# Fitting a minibinder to a bacterial HNH nuclease domain protein

The surface this binder covered, on a bacterial HNH nuclease domain-containing protein, combined a helical face, neighbouring strands and loops, and a short hydrophobic stretch of helix. Every structure and outcome here came from computation, and no binding was measured.

Target sequence: MKLEDLLHFETDDSCAICGNRGINILTIHHIDGDHNNNVYDNTILLCHNCHHKYHQNRGLSLDDIKKRKENLIRKTLTQYGINAMKIACRNDFGVVAMPFLLFHLLDYGYMSKEENQMGYGEQNDATARFAITCSGKELIEKWF

Starting binder, 75 residues: SFFREFLRDQAQTIDPAYTDAEAEQAADQAMRILARDPERREQMREPLGALRVVLELLAEFREQLPPERRAALSR

The two are predicted to dock like this:
Amino acid sequence: MKLEDLLHFETDDSCAICGNRGINILTIHHIDGDHNNNVYDNTILLCHNCHHKYHQNRGLSLDDIKKRKENLIRKTLTQYGINAMKIACRNDFGVVAMPFLLFHLLDYGYMSKEENQMGYGEQNDATARFAITCSGKELIEKWF
Amino acid sequence: SFFREFLRDQAQTIDPAYTDAEAEQAADQAMRILARDPERREQMREPLGALRVVLELLAEFREQLPPERRAALSR
């Protein structure tokens, strides 16, 4: 999934802080200030007003933005997804989980599905083994 | 086995407050229950059925834990 599409999805096409809608008033703000660092967890949608408030130090701090982004990441990845990523971080064999609860993480690039899940043939086909990607490991280490 | 790994991993994916020992015990108990319950095994062929059965088996395991452990775990 492209970065801009994910940012619009996580906020339902609105400003992450105030909820104002409309593509004409939303900008991608880089949380660390590096406009070349175009990764999901360093970017957040802000309307022009909130972007201005931040740069003028008028009631919107860096800590406010970081706390909001952490909450958005939790909602967007889901708690099941974050827990699965954490297990896969500490376990070289990954995590065995229900695919329908993790497909979004494949789409976002944080996990990958292993090809051999069907070869086990045990009680059902509703399970698969998942590995975490380098980007997924970096996200978990930074935020969780 | 793969299915036992699945059950163990589901305990900690659903609630990371389960210890490694508790997750292993939950998986062992779930395997014993499912060995004698073909209706639940059949339900596990479908994704939502699998989720339901996993949640039921974890709830059964949780109720066997001491009160302080039950208080630390989610539903």
């Amino acid at each position: 999934m492209k970065l801009e599409d994910l940012l619009h999805f996580e906020t339902d096409d609105s400003c992450a802080i105030c909820g104002n809608r409309g593509i004409n008033i939303l900008t991608i703000h880089h949380i660390d200030g590096d406009h070349n660092n175009n990764v999901y967890d360093n970017t957040i949608l802000l309307c022009h007003n909130c972007h201005h408030k931040y740069h003028q130090n008028r009631g919107l701090s860096l800590d406010d933005i970081k706390k909001r982004k952490e909450n958005l990441i939790r909602k967007t990845l889901t708690q099941y997804g974050i827990n699965a990523m954490k297990i896969a971080c500490r376990n070289d064999f990954g995590v065995v989980a229900m695919p329908f609860l993790l497909f979004h993480l494949l789409d976002y690039g944080y996990m990958s599905k292993e090809e051999n899940q069907m070869g086990y043939g045990e009680q059902n086909d509703a399970t698969a083994r998942f590995a975490i990607t380098c980007s997924g490991k970096e996200l978990i280490e930074k935020w969780f | 086995s793969f299915f036992r790994e699945f059950l163990r991993d589901q305990a900690q994916t659903i609630d990371p407050a389960y210890t490694d020992a508790e997750a292993e015990q939950a998986a062992d108990q779930a395997m014993r229950i499912l060995a004698r319950d073909p209706e639940r095994r059949e339900q596990m062929r479908e994704p939502l059925g699998a989720l339901r059965v996993v949640l039921e088996l974890l709830a059964e395991f949780r109720e066997q834990l001491p009160p302080e452990r039950r208080a630390a775990l989610s539903r």

At the start, the binder's first helix ran from the target's strand residues V96 and R129 to its helical residues Y80 and N83, while the binder's fourth helix rested on target M98 and F100. Every swap below was made in the binder and judged against the current lead, the best design up to that point.

## Round 1: Q10→R and E46→D

Q10→R with E46→D was predicted to weaken binding severely. Q10, in the first helix, had hydrogen bonded to target Y80 and the backbone of target V96, whereas E46, in a loop, only grazed target A126. The variant had no reliable docked position. A long, positive arginine may have fitted poorly where glutamine sat, though the swaps were not tested separately. The starting design remained the lead.

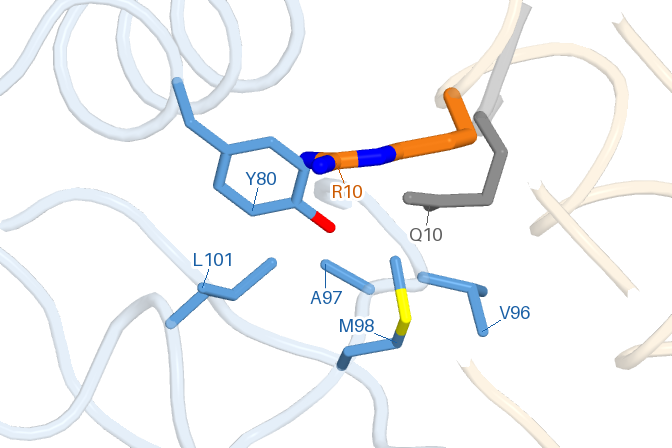
Q10→R overlaid on the earlier pose near target Y80, V96 and M98, with the old side chain gray, the new one orange and target residues blue. These views use one predicted model apiece and draw its polar contacts as dashes; the text goes by what most predictions agree on, which may be fewer bonds.

## Round 2: T13→I and P16→D

With T13→I and P16→D, the binder's predicted affinity rose. T13, in the first helix, had rested against target Y80 and A84. Isoleucine kept those contacts and the backbone hydrogen bond to target N83, and also reached target I87 and V95, a nonpolar setting that plausibly suited it better than threonine's hydroxyl.

In the following loop, P16 had leaned on target N83, while aspartate formed a salt bridge with target K86. Binder I14 lost touch with target Y80, and binder L51 with target F100. Both swaps were carried forward in the new lead.

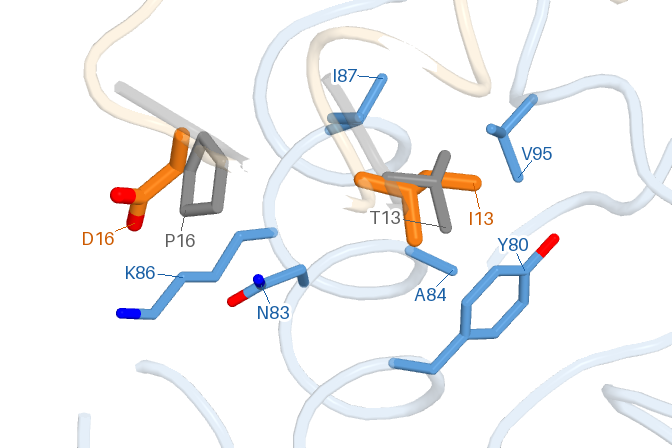
T13→I and P16→D beside target Y80, N83, A84, K86, I87 and V95.

## Round 3: F2→I and I13→W

Once F2→I and I13→W were introduced, the binder was expected to bind far more loosely. F2, at the start of the first helix, had spread across target V96, M118, T127, A128 and R129. No dependable complex emerged with the swaps. Isoleucine may have been too small to replace that ring, or tryptophan too bulky for I13's site near target A84. Neither was kept.

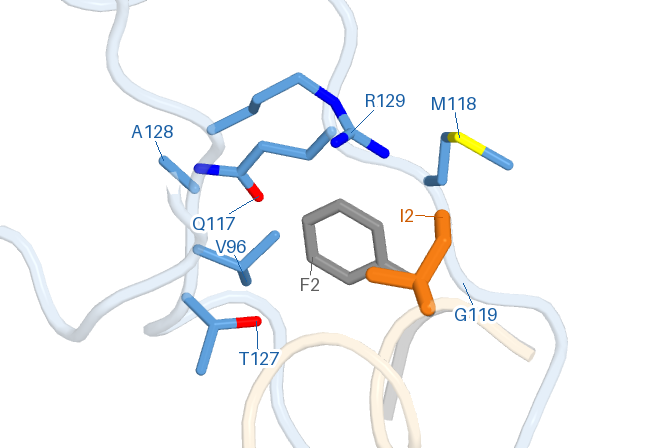
F2→I overlaid on the earlier pose near target V96, M118, T127, A128 and R129.

## Round 4: D16→W and D20→I

D16→W with D20→I made the binder far inferior to the current lead in predicted binding. The salt bridge from D16 to target K86 vanished, tryptophan found no lasting partner, and the binder docked differently. Position 20, in the second helix, had no stable contact before or after. Losing the charge pair was a plausible cause, although removing D20 could also have mattered. The lead stood.

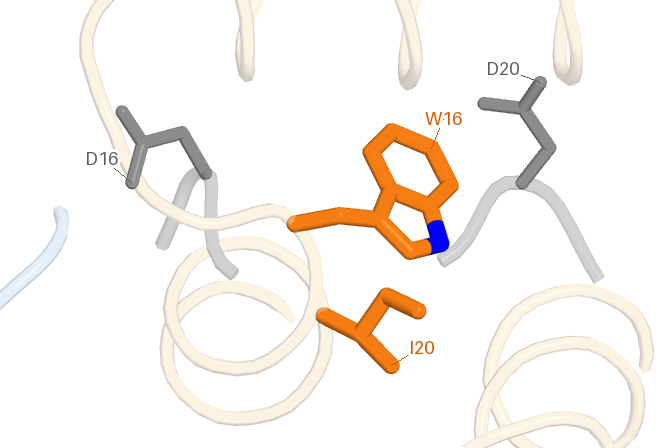
D16→W and D20→I with the old binder overlaid on the new pose, and no target residue near enough to draw.

## Round 5: F2→A and D9→Q

Against F2→A and D9→Q, the current lead remained the better predicted binder. Alanine held none of F2's contacts. At position 9 in the first helix, glutamine preserved aspartate's contact with target V95 and its hydrogen bond to the target V96 backbone. The binder shifted, bringing its Y18 and E22 against target Q79 but breaking the salt bridge from its E5 to target R129. The missing ring looked the likelier culprit, though this pair could not establish that.

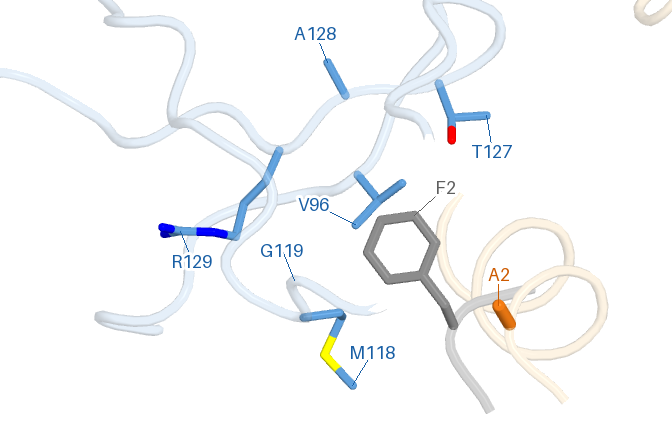
F2→A beside target V96, M118, T127, A128 and R129.

## Round 6: I13→V and R41→F

I13→V with R41→F weakened modelled binding sharply and was discarded. The binder settled in a different position, where valine retained nothing of I13's hold around target Y80, A84 and I87. Position 41, in the third helix, made no lasting contact in either form. Valine, one carbon smaller, may have underfilled the site, but an exposed phenylalanine at 41 could also have disturbed the binder.

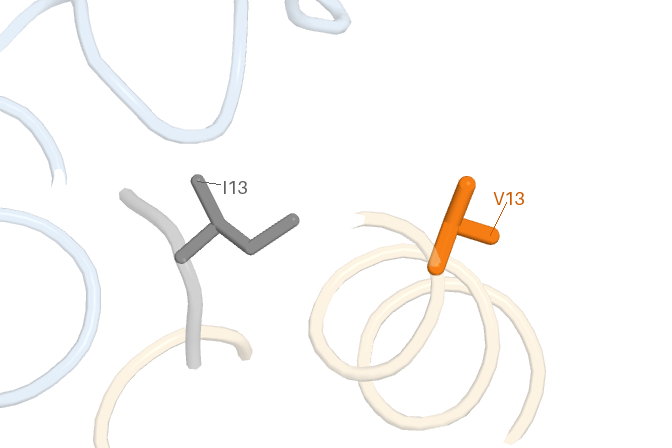
I13→V with the old binder overlaid on the new pose, and no target residue near enough to draw.

## Round 7: D9→Y and L48→M

When the binder carried D9→Y and L48→M, its computed affinity fell, so the lead stayed. Tyrosine reached further than aspartate, touching target I87, F93, V95 and V96 and hydrogen bonding to target N91 and the target G94 backbone. However, the bond to the target V96 backbone disappeared, and binder F2 came away from target T127, A128 and R129. In the fourth helix, methionine sat on target F100 as leucine had. The new contacts apparently did not repay what was lost.

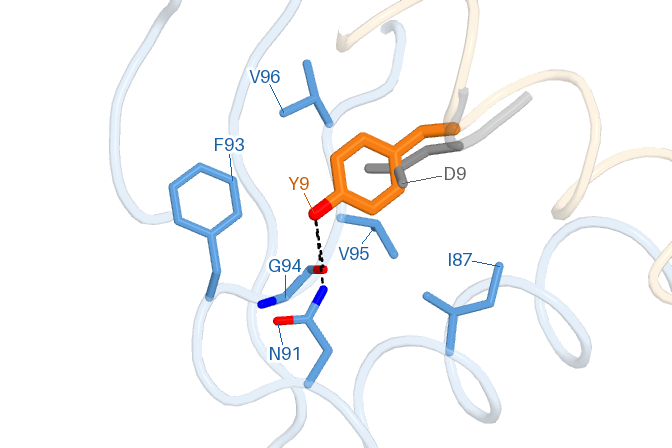
D9→Y beside target I87, N91, F93, G94, V95 and V96.

## Round 8: F2→H and F6→W

With F2→H and F6→W in place, the binder was predicted to hold the target more loosely. Histidine merely brushed target R129, giving up F2's broad footprint. One helical turn along, tryptophan kept F6's contacts with target V96, M98 and T127 and traded target A97 for Y120. Binder P47 moved from target F100 to M98. The smaller, more polar ring at position 2 may have been the main cost, and both swaps were dropped.

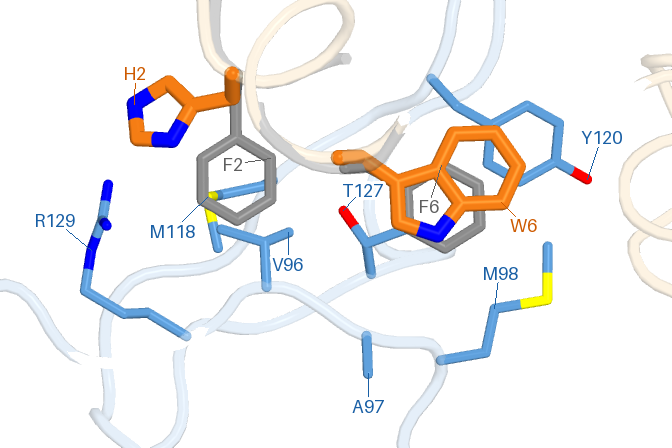
F2→H and F6→W beside target V96, A97, M98, Y120, T127 and R129.

## Round 9: Q10→E and M44→L

Q10→E with M44→L left the binder roughly on par with the current lead in predicted binding. Glutamate, shaped much like glutamine, still hydrogen bonded to target Y80. It lost the bond to the target V96 backbone, consistent with having no amide hydrogen to donate. In the third helix, M44 had lacked a stable partner, and leucine only skimmed target F100, F103 and D125. A shift brought binder Y18 onto target Q79 but took binder P47 and L48 off target F100. Neither swap was adopted.

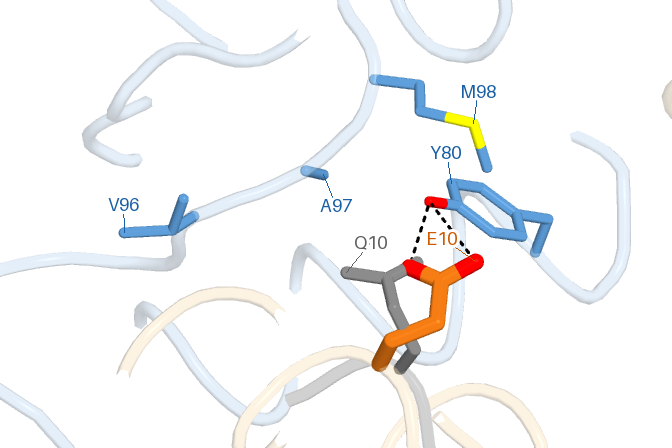
Q10→E beside target Y80, V96, A97 and M98.

## Round 10: Q12→R and D20→E

After Q12→R and D20→E, the current lead was still the stronger binder in the models. Q12, in the first helix, had lain against target I87. Arginine instead put a positive charge near target R90, and repulsion was a reasonable explanation for the decline. Position 20 still had no lasting contact with the target.

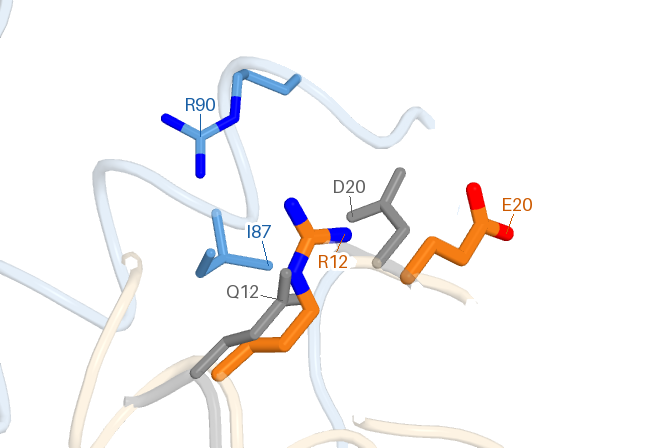
Q12→R and D20→E, shown with target I87 and R90.

## Round 11: M44→L

M44→L alone left predicted binding essentially unchanged and was not kept. Unlike methionine, leucine settled against target F100, F103 and D125. The binder shifted, and its P47 lost target F100, so one hydrophobic contact may simply have replaced another. This result also suggested that Q10→E had been close to neutral in round 9.

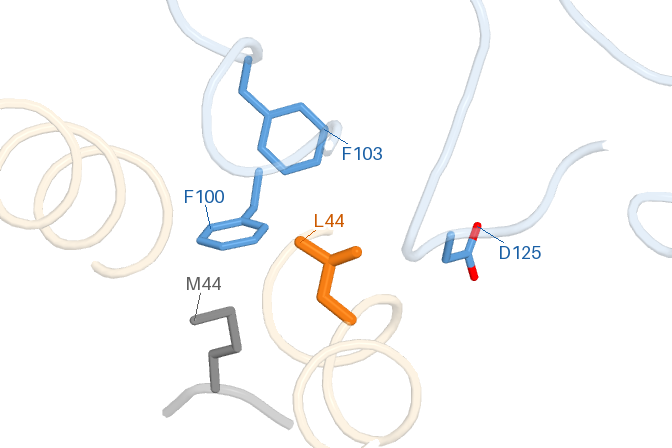
M44→L near target F100, F103 and D125, with the old binder overlaid on the new pose.

## Round 12: D9→K and P47→I

With D9→K and P47→I, the binder's expected affinity dropped. It docked differently, and lysine kept neither D9's contact with target V95 nor its bond to the target V96 backbone. In the fourth helix, isoleucine retained P47's contact with target F100 and added target A126. A long, positive side chain probably suited position 9 poorly, though replacing proline could also have altered the fourth helix. The lead held.

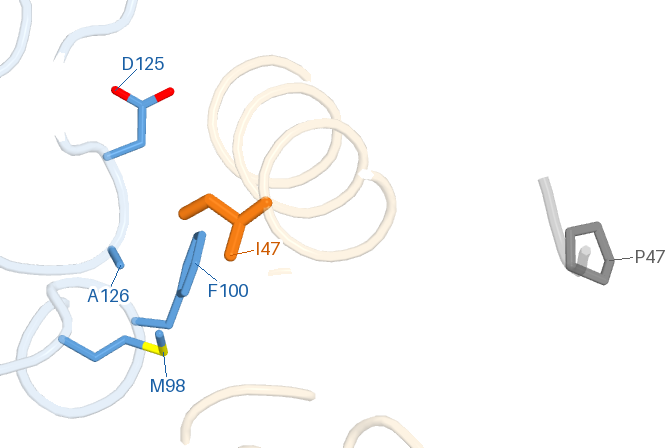
P47→I near target M98, F100, D125 and A126, with the old binder overlaid on the new pose.

## Round 13: I13→T

Once I13→T restored the original residue, the binder was predicted to bind far more loosely, and the swap was rejected. Where isoleucine had nestled among target Y80, A84, I87 and V95, threonine gave no trustworthy complex. This single swap showed that the lead depended on I13, and that D16 could not sustain round 2's gain without it. Nonpolar bulk of the right size was the likely reason.

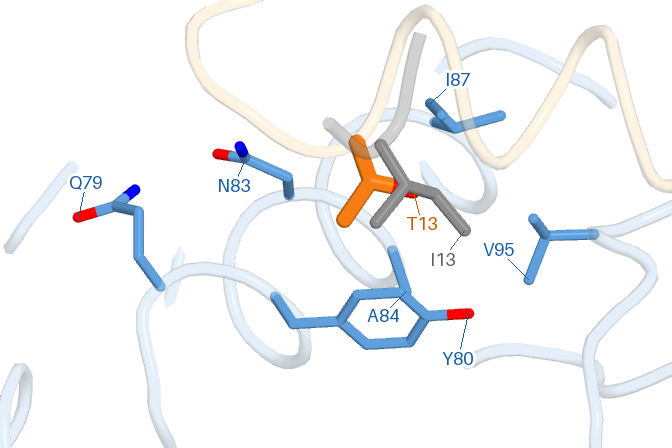
I13→T overlaid on the earlier pose near target Y80, N83, A84, I87 and V95.

## Round 14: D9→E

D9→E made the binder far inferior to the current lead in computed binding. Glutamate still touched target V95 but lost the hydrogen bond to the target V96 backbone, and binder F2 slipped off target T127, A128 and R129. Since the charge was unchanged, geometry was the probable cause: an extra methylene may have misplaced the carboxylate and nudged the helix. D9 stayed.

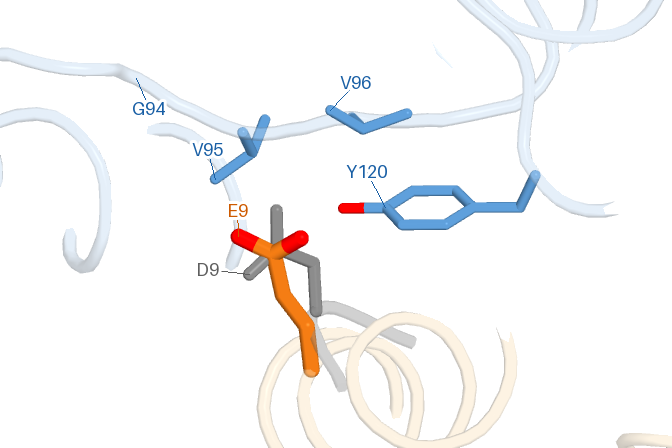
D9→E beside target G94, V95, V96 and Y120.

## Round 15: F3→Y

With F3→Y, the current lead was outperformed in predicted binding. F3, in the first helix, had no stable target contact, and tyrosine only grazed target E122. The binder shifted so that its F2 met target Q123, its I13 lay against target N83 and its Y18 reached target Q79, while its P47 left target F100. The added hydroxyl's faint contact hardly explained the gain, which may have been indirect. Y3 joined the lead.

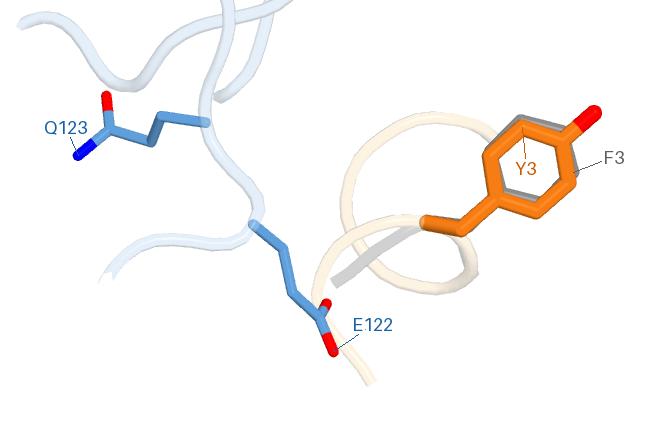
F3→Y beside target E122 and Q123.

## Round 16: A26→F and Q29→V

A26→F with Q29→V strengthened predicted binding, and both were carried forward. In the second helix, A26 had brushed target T78, Y80 and L101. Q29 had touched target F9, T78 and H104 and hydrogen bonded to the target T76 backbone. Neither replacement kept a lasting contact.

Instead, the binder shifted, restoring its I13 to target V95 and its D16 to the salt bridge with target K86, while its Y18 left target Q79. Releasing the second helix may have let the first seat better, but neither swap could be credited alone.

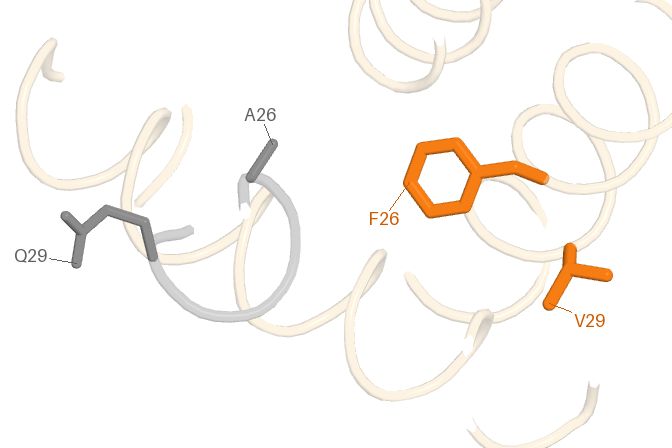
A26→F and Q29→V with the old binder overlaid on the new pose, and no target residue near enough to draw.

## Round 17: Q10→H and D20→W

When the binder carried Q10→H and D20→W, its predicted affinity fell steeply, and neither swap was kept. Histidine still hydrogen bonded to target Y80 and lay against it and target A97, but lost Q10's bond to the target V96 backbone. Glutamate had lost that bond without evident harm, so the contacts did not fully explain the fall. The rigid ring could have been responsible, as could tryptophan at position 20, despite its lack of stable contacts.

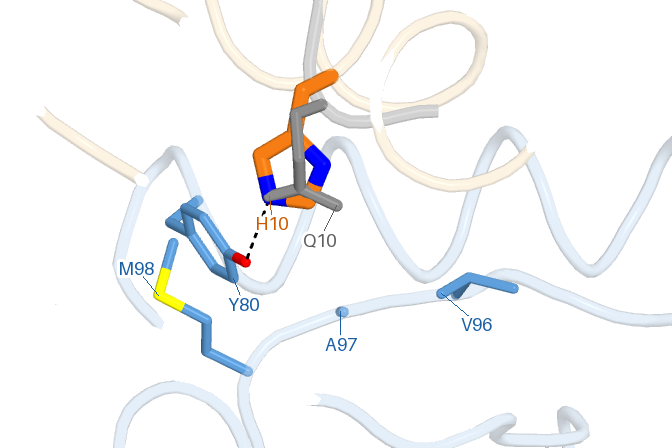
Q10→H beside target Y80, V96, A97 and M98.

## The best design and what this target wants

The best design came from round 16 and carried F3→Y, T13→I, P16→D, A26→F and Q29→V. Its interface was modelled with confidence, and it was predicted to bind far better than the starting design.

Final sequence: SFYREFLRDQAQIIDDAYTDAEAEQFADVAMRILARDPERREQMREPLGALRVVLELLAEFREQLPPERRAALSR

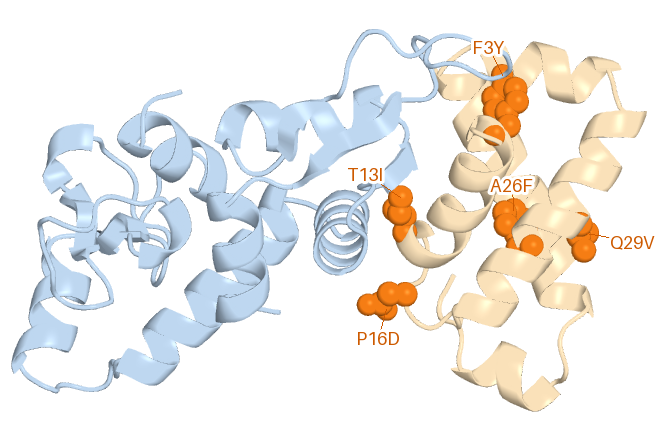
The whole final complex, with the target pale blue, the binder pale orange and side chains that differ from the start as orange spheres.

The predictions favored an interface carried by the binder's first helix. Its F2 and F6 supplied nonpolar rings over target V96 and T127, and its I13 supplied a medium-sized hydrophobic side chain among target Y80, A84, I87 and V95. Between them, a short aspartate at 9 and a glutamine at 10 hydrogen bonded to the target V96 backbone, with Q10 also bonding to target Y80. Glutamate appeared tolerable at 10.

At the edges, the favored design paired acidic E5 and D16 with target R129 and K86, and neutral Q12 with target R90. Binder P47, L48 and L51 gave target F100 a nonpolar cover. Binder Y3, and F26 with V29, seemed to help indirectly.

The clearest things to avoid, according to single-swap predictions, were threonine at binder position 13 and glutamate at 9. Paired swaps argued less firmly against smaller residues at 2, valine or tryptophan at 13, other long side chains at 9, arginine or histidine at 10, a positive charge at 12, and replacing the aspartates at 16 or 20. Extra contacts brought no predicted benefit when they came at the expense of the first helix's hold on the target's strands.